Biochemist: The surface this antibody Fv covers is a largely hydrophobic set of strands, bordered by loops, on a TF-B3 domain-containing protein from Gossypium.

The target sequence: MGGRGLVLVIQKTIFFSDINSTACRFSIPFSQVKTHDFLNEAEAKELDDKNPMQVWLLDPSMKGTSITLNKWVMGSSSLYVLTNTWNPIVKNNQLKKGDTVQLWSFRMNSLLCFALIKL

The starting Fv: VH: EVQLVESGAEVKKPGSSVKVSCKASGYSFSSMLLHWVRQAPGQGLEWMGGILPLLQIKYYAQKFQGRVTITADESTSTAYMELSSLRSEDTAVYYCARNYVDDEGDGPVWGQGTTVTVSS VL: QSALTQPASVSGSLGQSVTISCTGTSSDVGKKFAISWYQQHPGKAPNLMIYENSRFSGVSNRFSGSKSGNTASLTISGLQAEDEADYYCSSVNWGLKLVFGGGTKLTVL

In silico complex, binder last:
Amino acid sequence: MGGRGLVLVIQKTIFFSDINSTACRFSIPFSQVKTHDFLNEAEAKELDDKNPMQVWLLDPSMKGTSITLNKWVMGSSSLYVLTNTWNPIVKNNQLKKGDTVQLWSFRMNSLLCFALIKL
Amino acid sequence: EVQLVESGAEVKKPGSSVKVSCKASGYSFSSMLLHWVRQAPGQGLEWMGGILPLLQIKYYAQKFQGRVTITADESTSTAYMELSSLRSEDTAVYYCARNYVDDEGDGPVWGQGTTVTVSS
Amino acid sequence: QSALTQPASVSGSLGQSVTISCTGTSSDVGKKFAISWYQQHPGKAPNLMIYENSRFSGVSNRFSGSKSGNTASLTISGLQAEDEADYYCSSVNWGLKLVFGGGTKLTVL
């Protein structure tokens, strides 16, 4: 049984909608997610209840920012999204369509944190 | 079970460097945050920085930026903290500590502490 | 530098309750971030007592935590001699950096 530290949430290719400044969000489609176990039971319930969560994100340059995690349901599909402060991350890290990224989760004390790694 | 074992006490001269090791066992070293915290005699706890070894994520307190280097060797499950340009006020006990997750994880584990004495 | 302010000392008699405060600013500790409490006896490493107002496993129910605004509180009821120790609050600030309060020496009279 692996530790409860670092968890790979998703490896994905950056799509145009991830860098569209009007959309201002990073999508984590459930069909591509490696595991949902990056959330504890209370957090999963918050997102299921449509309550966005404030989390911490380290960008590819290891600069940290507060960002919003939410769950969206679109017909029969679901996704997690990172929203609100996403556009500066795209700009400051020159993320482009076709880039491959990994999103990892970890904890600093009880705080849910993410690290975005550009491959 | 989960253990953090630090290297032995050190006596150093001002201007030199010290490198403290922290050998981890009983958990997935590469996937967990490990912190360095020091405590000067009669003083409070002072966070120095930390590392998440698998992703090579390193964090430093601004006070120590430029003087502290934190590294990890995944093959030996050992973290290192090196503090350079030592001064008398760097005399302290240096702890490594594994981070914790909330109600799902094991609790935090602290090393036994390494006493570093800087004297002329 | 500590961004969390604690009283330097507090005291109480055996069997009484005491409360230790830990006050941050919104610029250094997010109102949304959890506060942890550590107990430290002389010559020993710190022990986690409270995280997010919850007792850590195995910690006596005499210890409880609360938070209101920018102030966290550790309450110790039914004071016992072994409660005499230093107590530190801790939080995460912006830039994902850990902070500790300056510590509070609890004296049991």

How should I read the results?

Structural biologist: Nothing here is assayed; the structures and all effects on binding are computed predictions. Numbering is sequential along each chain, not by an antibody scheme. Fv residues are labelled heavy-chain or light-chain, and all others are the target's. Each candidate is made from and compared with the baseline, the best design so far.

Biochemist: Light-chain Glu52 hydrogen-bonds to the target's Ser110. Would ordering light-chain glutamate 52 to tyrosine give me a better binder?

Structural biologist: No, a far worse one is predicted. The Fv cannot be placed reliably, so the cause is uncertain, but a bulky ring may fit poorly beside this polar loop.

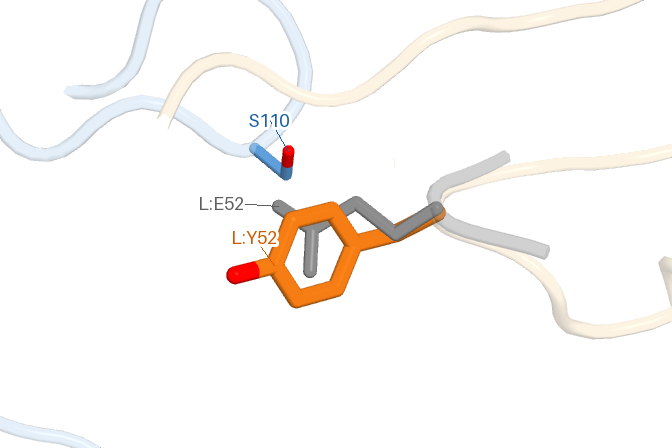
Light-chain glutamate 52 to tyrosine is overlaid on the baseline pose near Ser110, with the old side chain gray, the new orange and the target blue. Only one of the repeated predictions is pictured each time, with dashes for its possible hydrogen bonds; a bond that most other predictions lack is treated as absent in the text.

Biochemist: Heavy-chain Asn99 touches Asn109, and light-chain Leu96 nestles among Trp56, Leu58, Met108 and Cys113. Does heavy-chain asparagine 99 to serine with light-chain leucine 96 to tyrosine bind more tightly?

Structural biologist: No, predicted binding is weaker, with no dependable pose. Tyrosine may crowd that hydrophobic patch, though either replacement could be responsible.

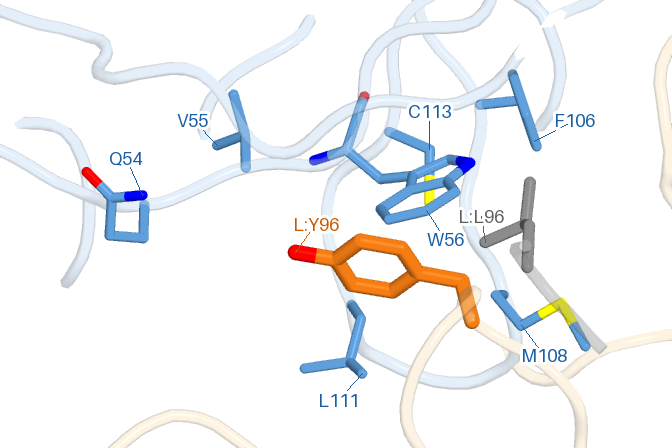
Light-chain leucine 96 to tyrosine is shown with Trp56, Phe106, Met108 and Cys113.

Biochemist: Light-chain Lys32 rests against Gln54. How does light-chain lysine 32 to serine alter the interaction, together with heavy-chain asparagine 99 to glutamate beside Asn109?

Structural biologist: The modelled interaction is enhanced, and this becomes the baseline. The glutamate touches Arg107 and Met108 and hydrogen-bonds to the Asn109 backbone, while the serine grazes Trp56. An acid near arginine may help, but neither replacement is isolated. Light-chain Glu52 loses its Ser110 contact, so that bond appears dispensable.

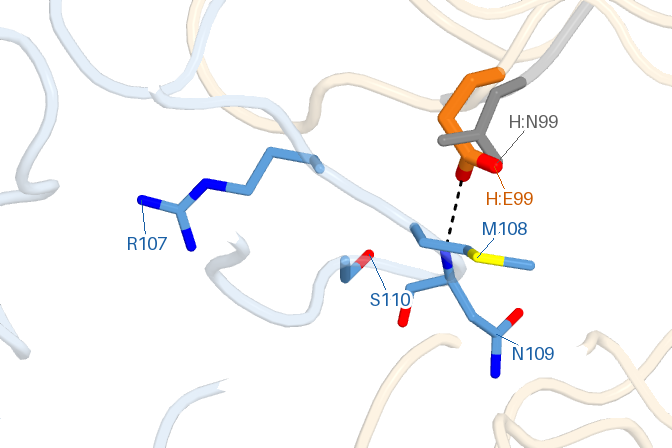
Heavy-chain asparagine 99 to glutamate is shown with Arg107, Met108 and Asn109.

Biochemist: Heavy-chain Val101 lies against Arg4. Would heavy-chain valine 101 to glutamate give me a better binder?

Structural biologist: No, a roughly equivalent one is expected, so the baseline stays. The glutamate keeps that contact and hydrogen-bonds to the Gly5 backbone. The cost of stripping water from the acid may cancel the gain.

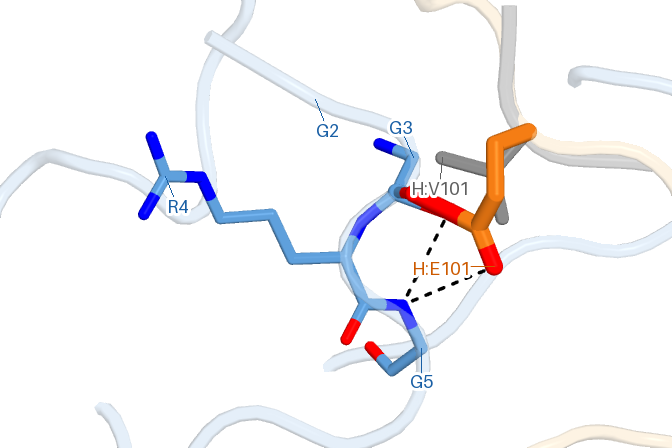
Heavy-chain valine 101 to glutamate is shown with Arg4 and Gly5.

Biochemist: Heavy-chain Ile57 touches Met62, heavy-chain Asp103 has no consistent partner, and heavy-chain Glu104 touches Arg4. Is binding tighter with heavy-chain isoleucine 57 to methionine, aspartate 103 to asparagine and glutamate 104 to aspartate?

Structural biologist: No, computed binding is essentially unchanged, and none is kept. Methionine additionally reaches Leu58, Ala115 and Ile117, asparagine brushes Gly3, and the shorter aspartate loses Arg4. Gains and losses may balance.

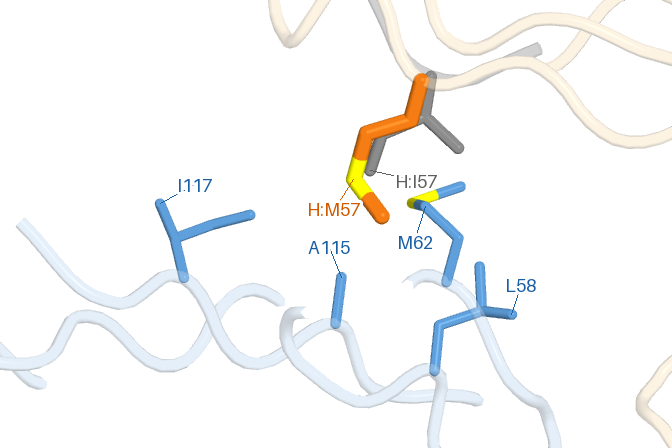
Heavy-chain isoleucine 57 to methionine is shown with Leu58, Met62, Ala115 and Ile117.

Biochemist: Heavy-chain Ser31 shares a backbone hydrogen bond with Leu6, and light-chain Val92 contacts Met108 and Leu111. What do heavy-chain serine 31 to aspartate and light-chain valine 92 to phenylalanine do to the interaction?

Structural biologist: It is predicted to be greatly diminished. No trustworthy pose emerges; a ring too large for its space or a charge near Leu6 could be the cause.

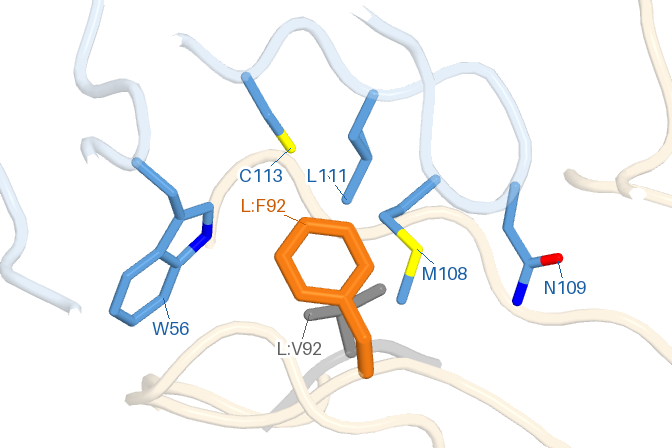
Light-chain valine 92 to phenylalanine is shown with Trp56, Met108 and Leu111.

Biochemist: Heavy-chain Met32 skims Gly5, heavy-chain Leu54 contacts Leu6 and Trp104, and light-chain Ser32 grazes Trp56. Would I get a better binder from heavy-chain methionine 32 to histidine and leucine 54 to valine, plus light-chain serine 32 to tryptophan?

Structural biologist: No, the prediction is far worse. Tryptophan's bulk is one suspect, but without a reliable pose, contacts cannot explain the result.

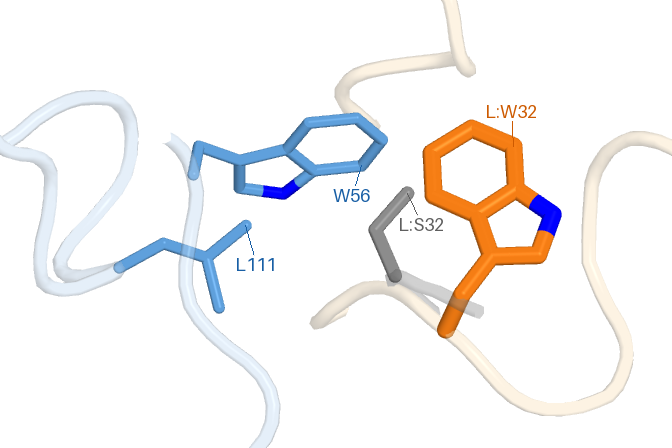
Light-chain serine 32 to tryptophan is overlaid on the baseline pose near Trp56 and Leu111.

Biochemist: Light-chain Trp94 leans on Trp56. Does light-chain tryptophan 94 to asparagine tighten binding?

Structural biologist: Yes, tighter binding is predicted, giving a new baseline. Asparagine still touches Trp56, while heavy-chain Val101 loses Arg4. These contacts do not explain the gain, though a smaller polar residue may fit more easily.

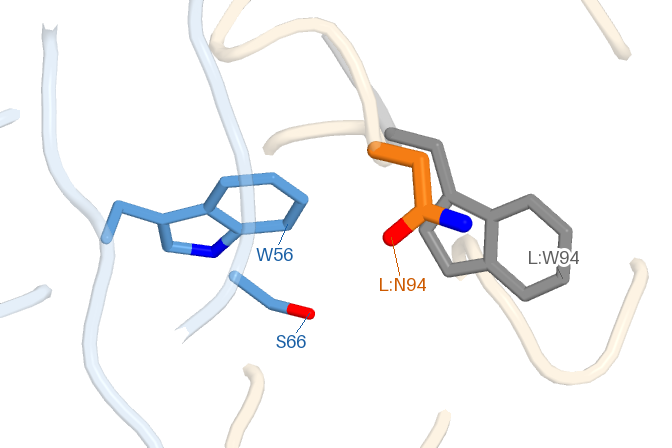
Light-chain tryptophan 94 to asparagine is shown with Trp56 and Ser66.

Biochemist: Light-chain Ala34 just reaches Asn109. How does light-chain alanine 34 to arginine alter the interaction?

Structural biologist: It leaves the modelled interaction about the same, so alanine stays. Arginine contacts Leu111, and light-chain Ser90 gains a backbone hydrogen bond to Asn109, apparently without net benefit.

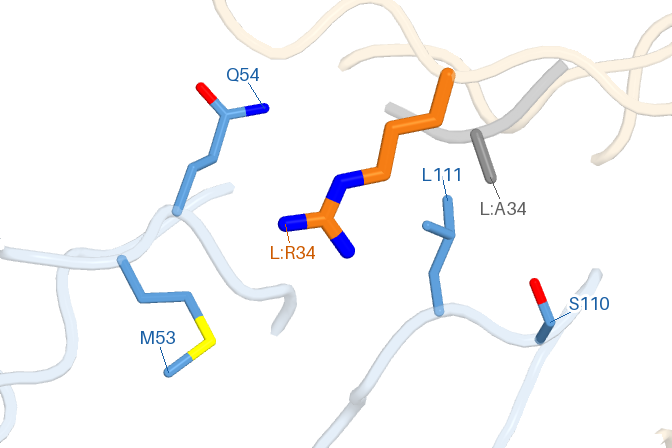
Light-chain alanine 34 to arginine is shown with Gln54, Ser110 and Leu111.

Biochemist: Heavy-chain Leu55 sits against Leu6 and Trp104, and light-chain Gly95 brushes Gly64. Would ordering heavy-chain leucine 55 to methionine with light-chain glycine 95 to threonine improve my binder?

Structural biologist: No, expect a far worse one. Methionine keeps both contacts and adds Ile117, and threonine still brushes Gly64, so the contacts offer no explanation. Perhaps the light-chain loop needs glycine's backbone freedom.

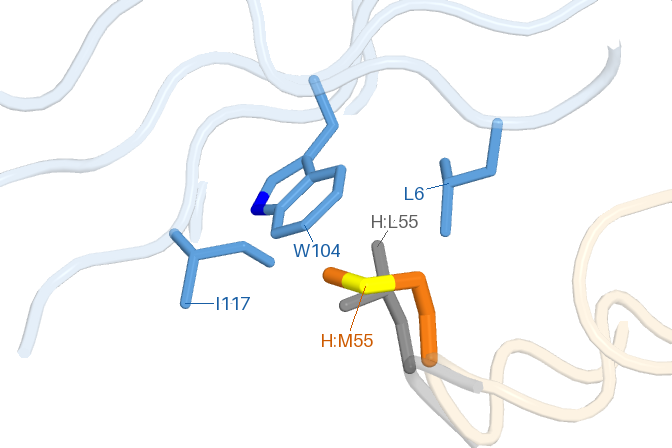
Heavy-chain leucine 55 to methionine is shown with Leu6, Trp104 and Ile117.

Biochemist: Light-chain Ser32 now contacts Gln54, and light-chain Asn94 contacts Trp56. Does a candidate with light-chain serine 32 to aspartate and asparagine 94 to tyrosine bind more tightly?

Structural biologist: No, computed binding is weaker. Aspartate loses Gln54, while tyrosine retains Trp56. Either the lost contact or the return of an aromatic ring could be costly.

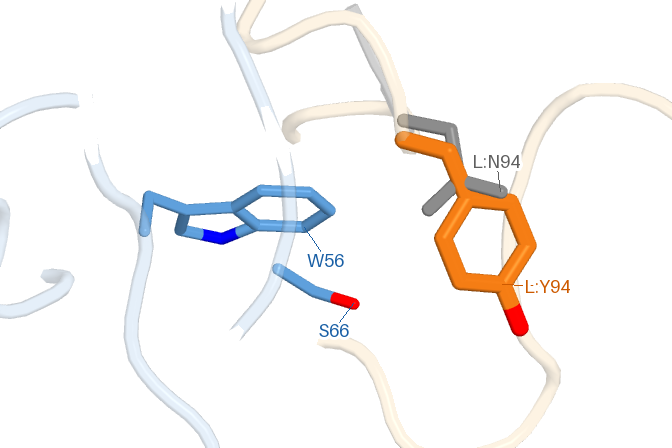
Light-chain asparagine 94 to tyrosine is shown with Trp56 and Ser66.

Biochemist: Heavy-chain Leu54 contacts Leu6 and Trp104, heavy-chain Glu99 now only skims Arg107 and Asn109, and light-chain Leu98 grazes Met108 and Asn109. How do heavy-chain leucine 54 to lysine and glutamate 99 to leucine, with light-chain leucine 98 to tyrosine, alter the interaction?

Structural biologist: The predicted interaction is enhanced, and all three enter the baseline. Tyrosine lies against Met108 and hydrogen-bonds to Asn109's backbone and side chain. Lysine keeps only Leu6, leucine brushes Asn109, and heavy-chain Val101 gains a backbone bond to Asn109. A firmer hold on that loop plausibly helps, though no single replacement can be credited.

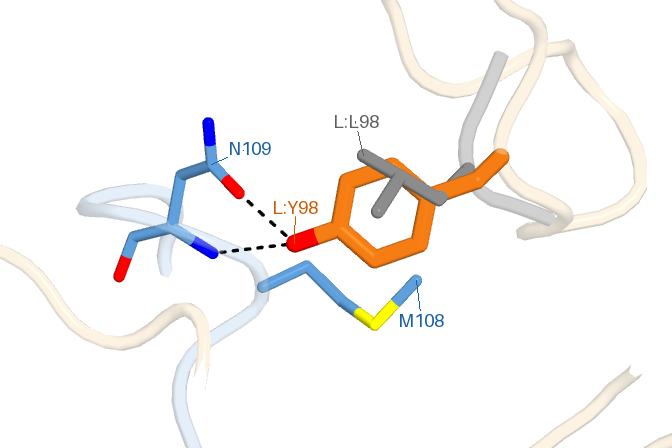
Light-chain leucine 98 to tyrosine is shown with Met108 and Asn109.

Biochemist: Heavy-chain Leu52 touches Leu6 and Phe106. Would heavy-chain leucine 52 to isoleucine give me a better binder?

Structural biologist: No, a worse one is predicted. Isoleucine keeps both partners, but despite gains elsewhere, heavy-chain Ser31 loses its Leu6 bond, and heavy-chain Leu33 and His35 lose Met108. Branching nearer the backbone may shift neighbouring residues.

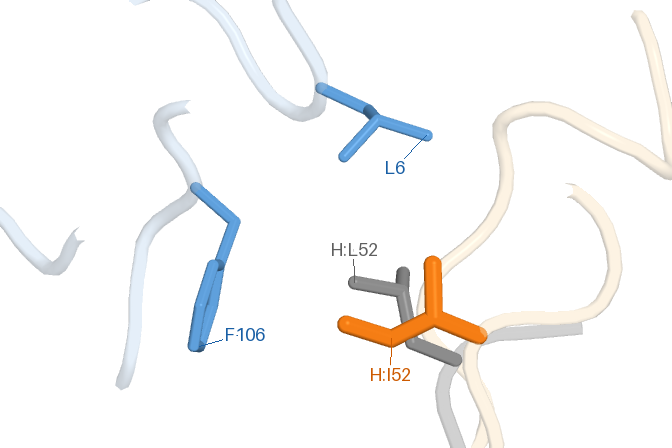
Heavy-chain leucine 52 to isoleucine is shown with Leu6 and Phe106.

Biochemist: Heavy-chain Leu33 contacts Phe106 and Met108. Is binding tighter with heavy-chain leucine 33 to methionine plus that same leucine 52 to isoleucine?

Structural biologist: Yes, modelled binding is tighter, and both are kept. Methionine touches Phe106, and isoleucine retains Leu6 and Phe106. Backbone hydrogen bonds appear from heavy-chain Leu99 to Asn109 and from light-chain Lys31 and Ser32 to Gln54. Since isoleucine alone is unfavorable, methionine makes the difference in this pairing, perhaps by flexing to accommodate it.

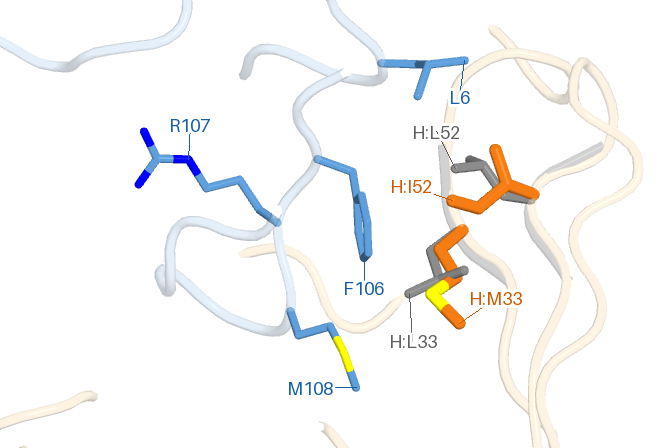
Heavy-chain leucine 33 to methionine and leucine 52 to isoleucine are shown with Leu6, Phe106 and Met108.

Biochemist: Which design is best overall?

Structural biologist: That candidate, which is predicted to bind far better than the start. It carries heavy-chain Met33, Ile52, Lys54 and Leu99, and light-chain Ser32, Asn94 and Tyr98.

Its sequence: VH: EVQLVESGAEVKKPGSSVKVSCKASGYSFSSMMLHWVRQAPGQGLEWMGGIIPKLQIKYYAQKFQGRVTITADESTSTAYMELSSLRSEDTAVYYCARLYVDDEGDGPVWGQGTTVTVSS VL: QSALTQPASVSGSLGQSVTISCTGTSSDVGKSFAISWYQQHPGKAPNLMIYENSRFSGVSNRFSGSKSGNTASLTISGLQAEDEADYYCSSVNNGLKYVFGGGTKLTVL

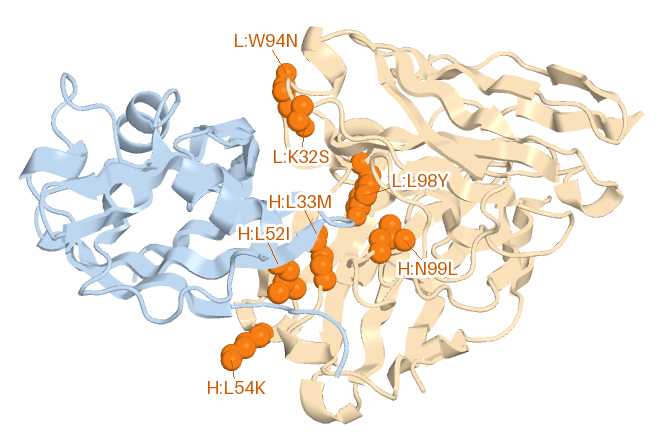
The final complex shows the target in pale blue and the Fv in pale orange, with changed side chains as orange spheres.

Biochemist: What does this target want from a binder?

Structural biologist: The predictions favor nonaromatic hydrophobic side chains over the strands. Heavy-chain Met33, Ile52 and Leu55 cover the patch formed by Leu6, Trp104 and Phe106, while light-chain Val92 and Leu96 cover Trp56 and Met108. They also favor hydrogen bonds to Asn109, from light-chain Tyr98 and the backbone of heavy-chain Leu99 and Val101, and small, neutral polar residues at light-chain 32 and 94.

They disfavor tyrosine at light-chain 52 and tryptophan at light-chain 94. Rings at light-chain 32, 92 and 96, and replacing light-chain Gly95, also look risky, though that evidence comes only from combined replacements. Extra contacts alone do not reliably improve predicted binding, and heavy-chain 33 and 52 are best judged together.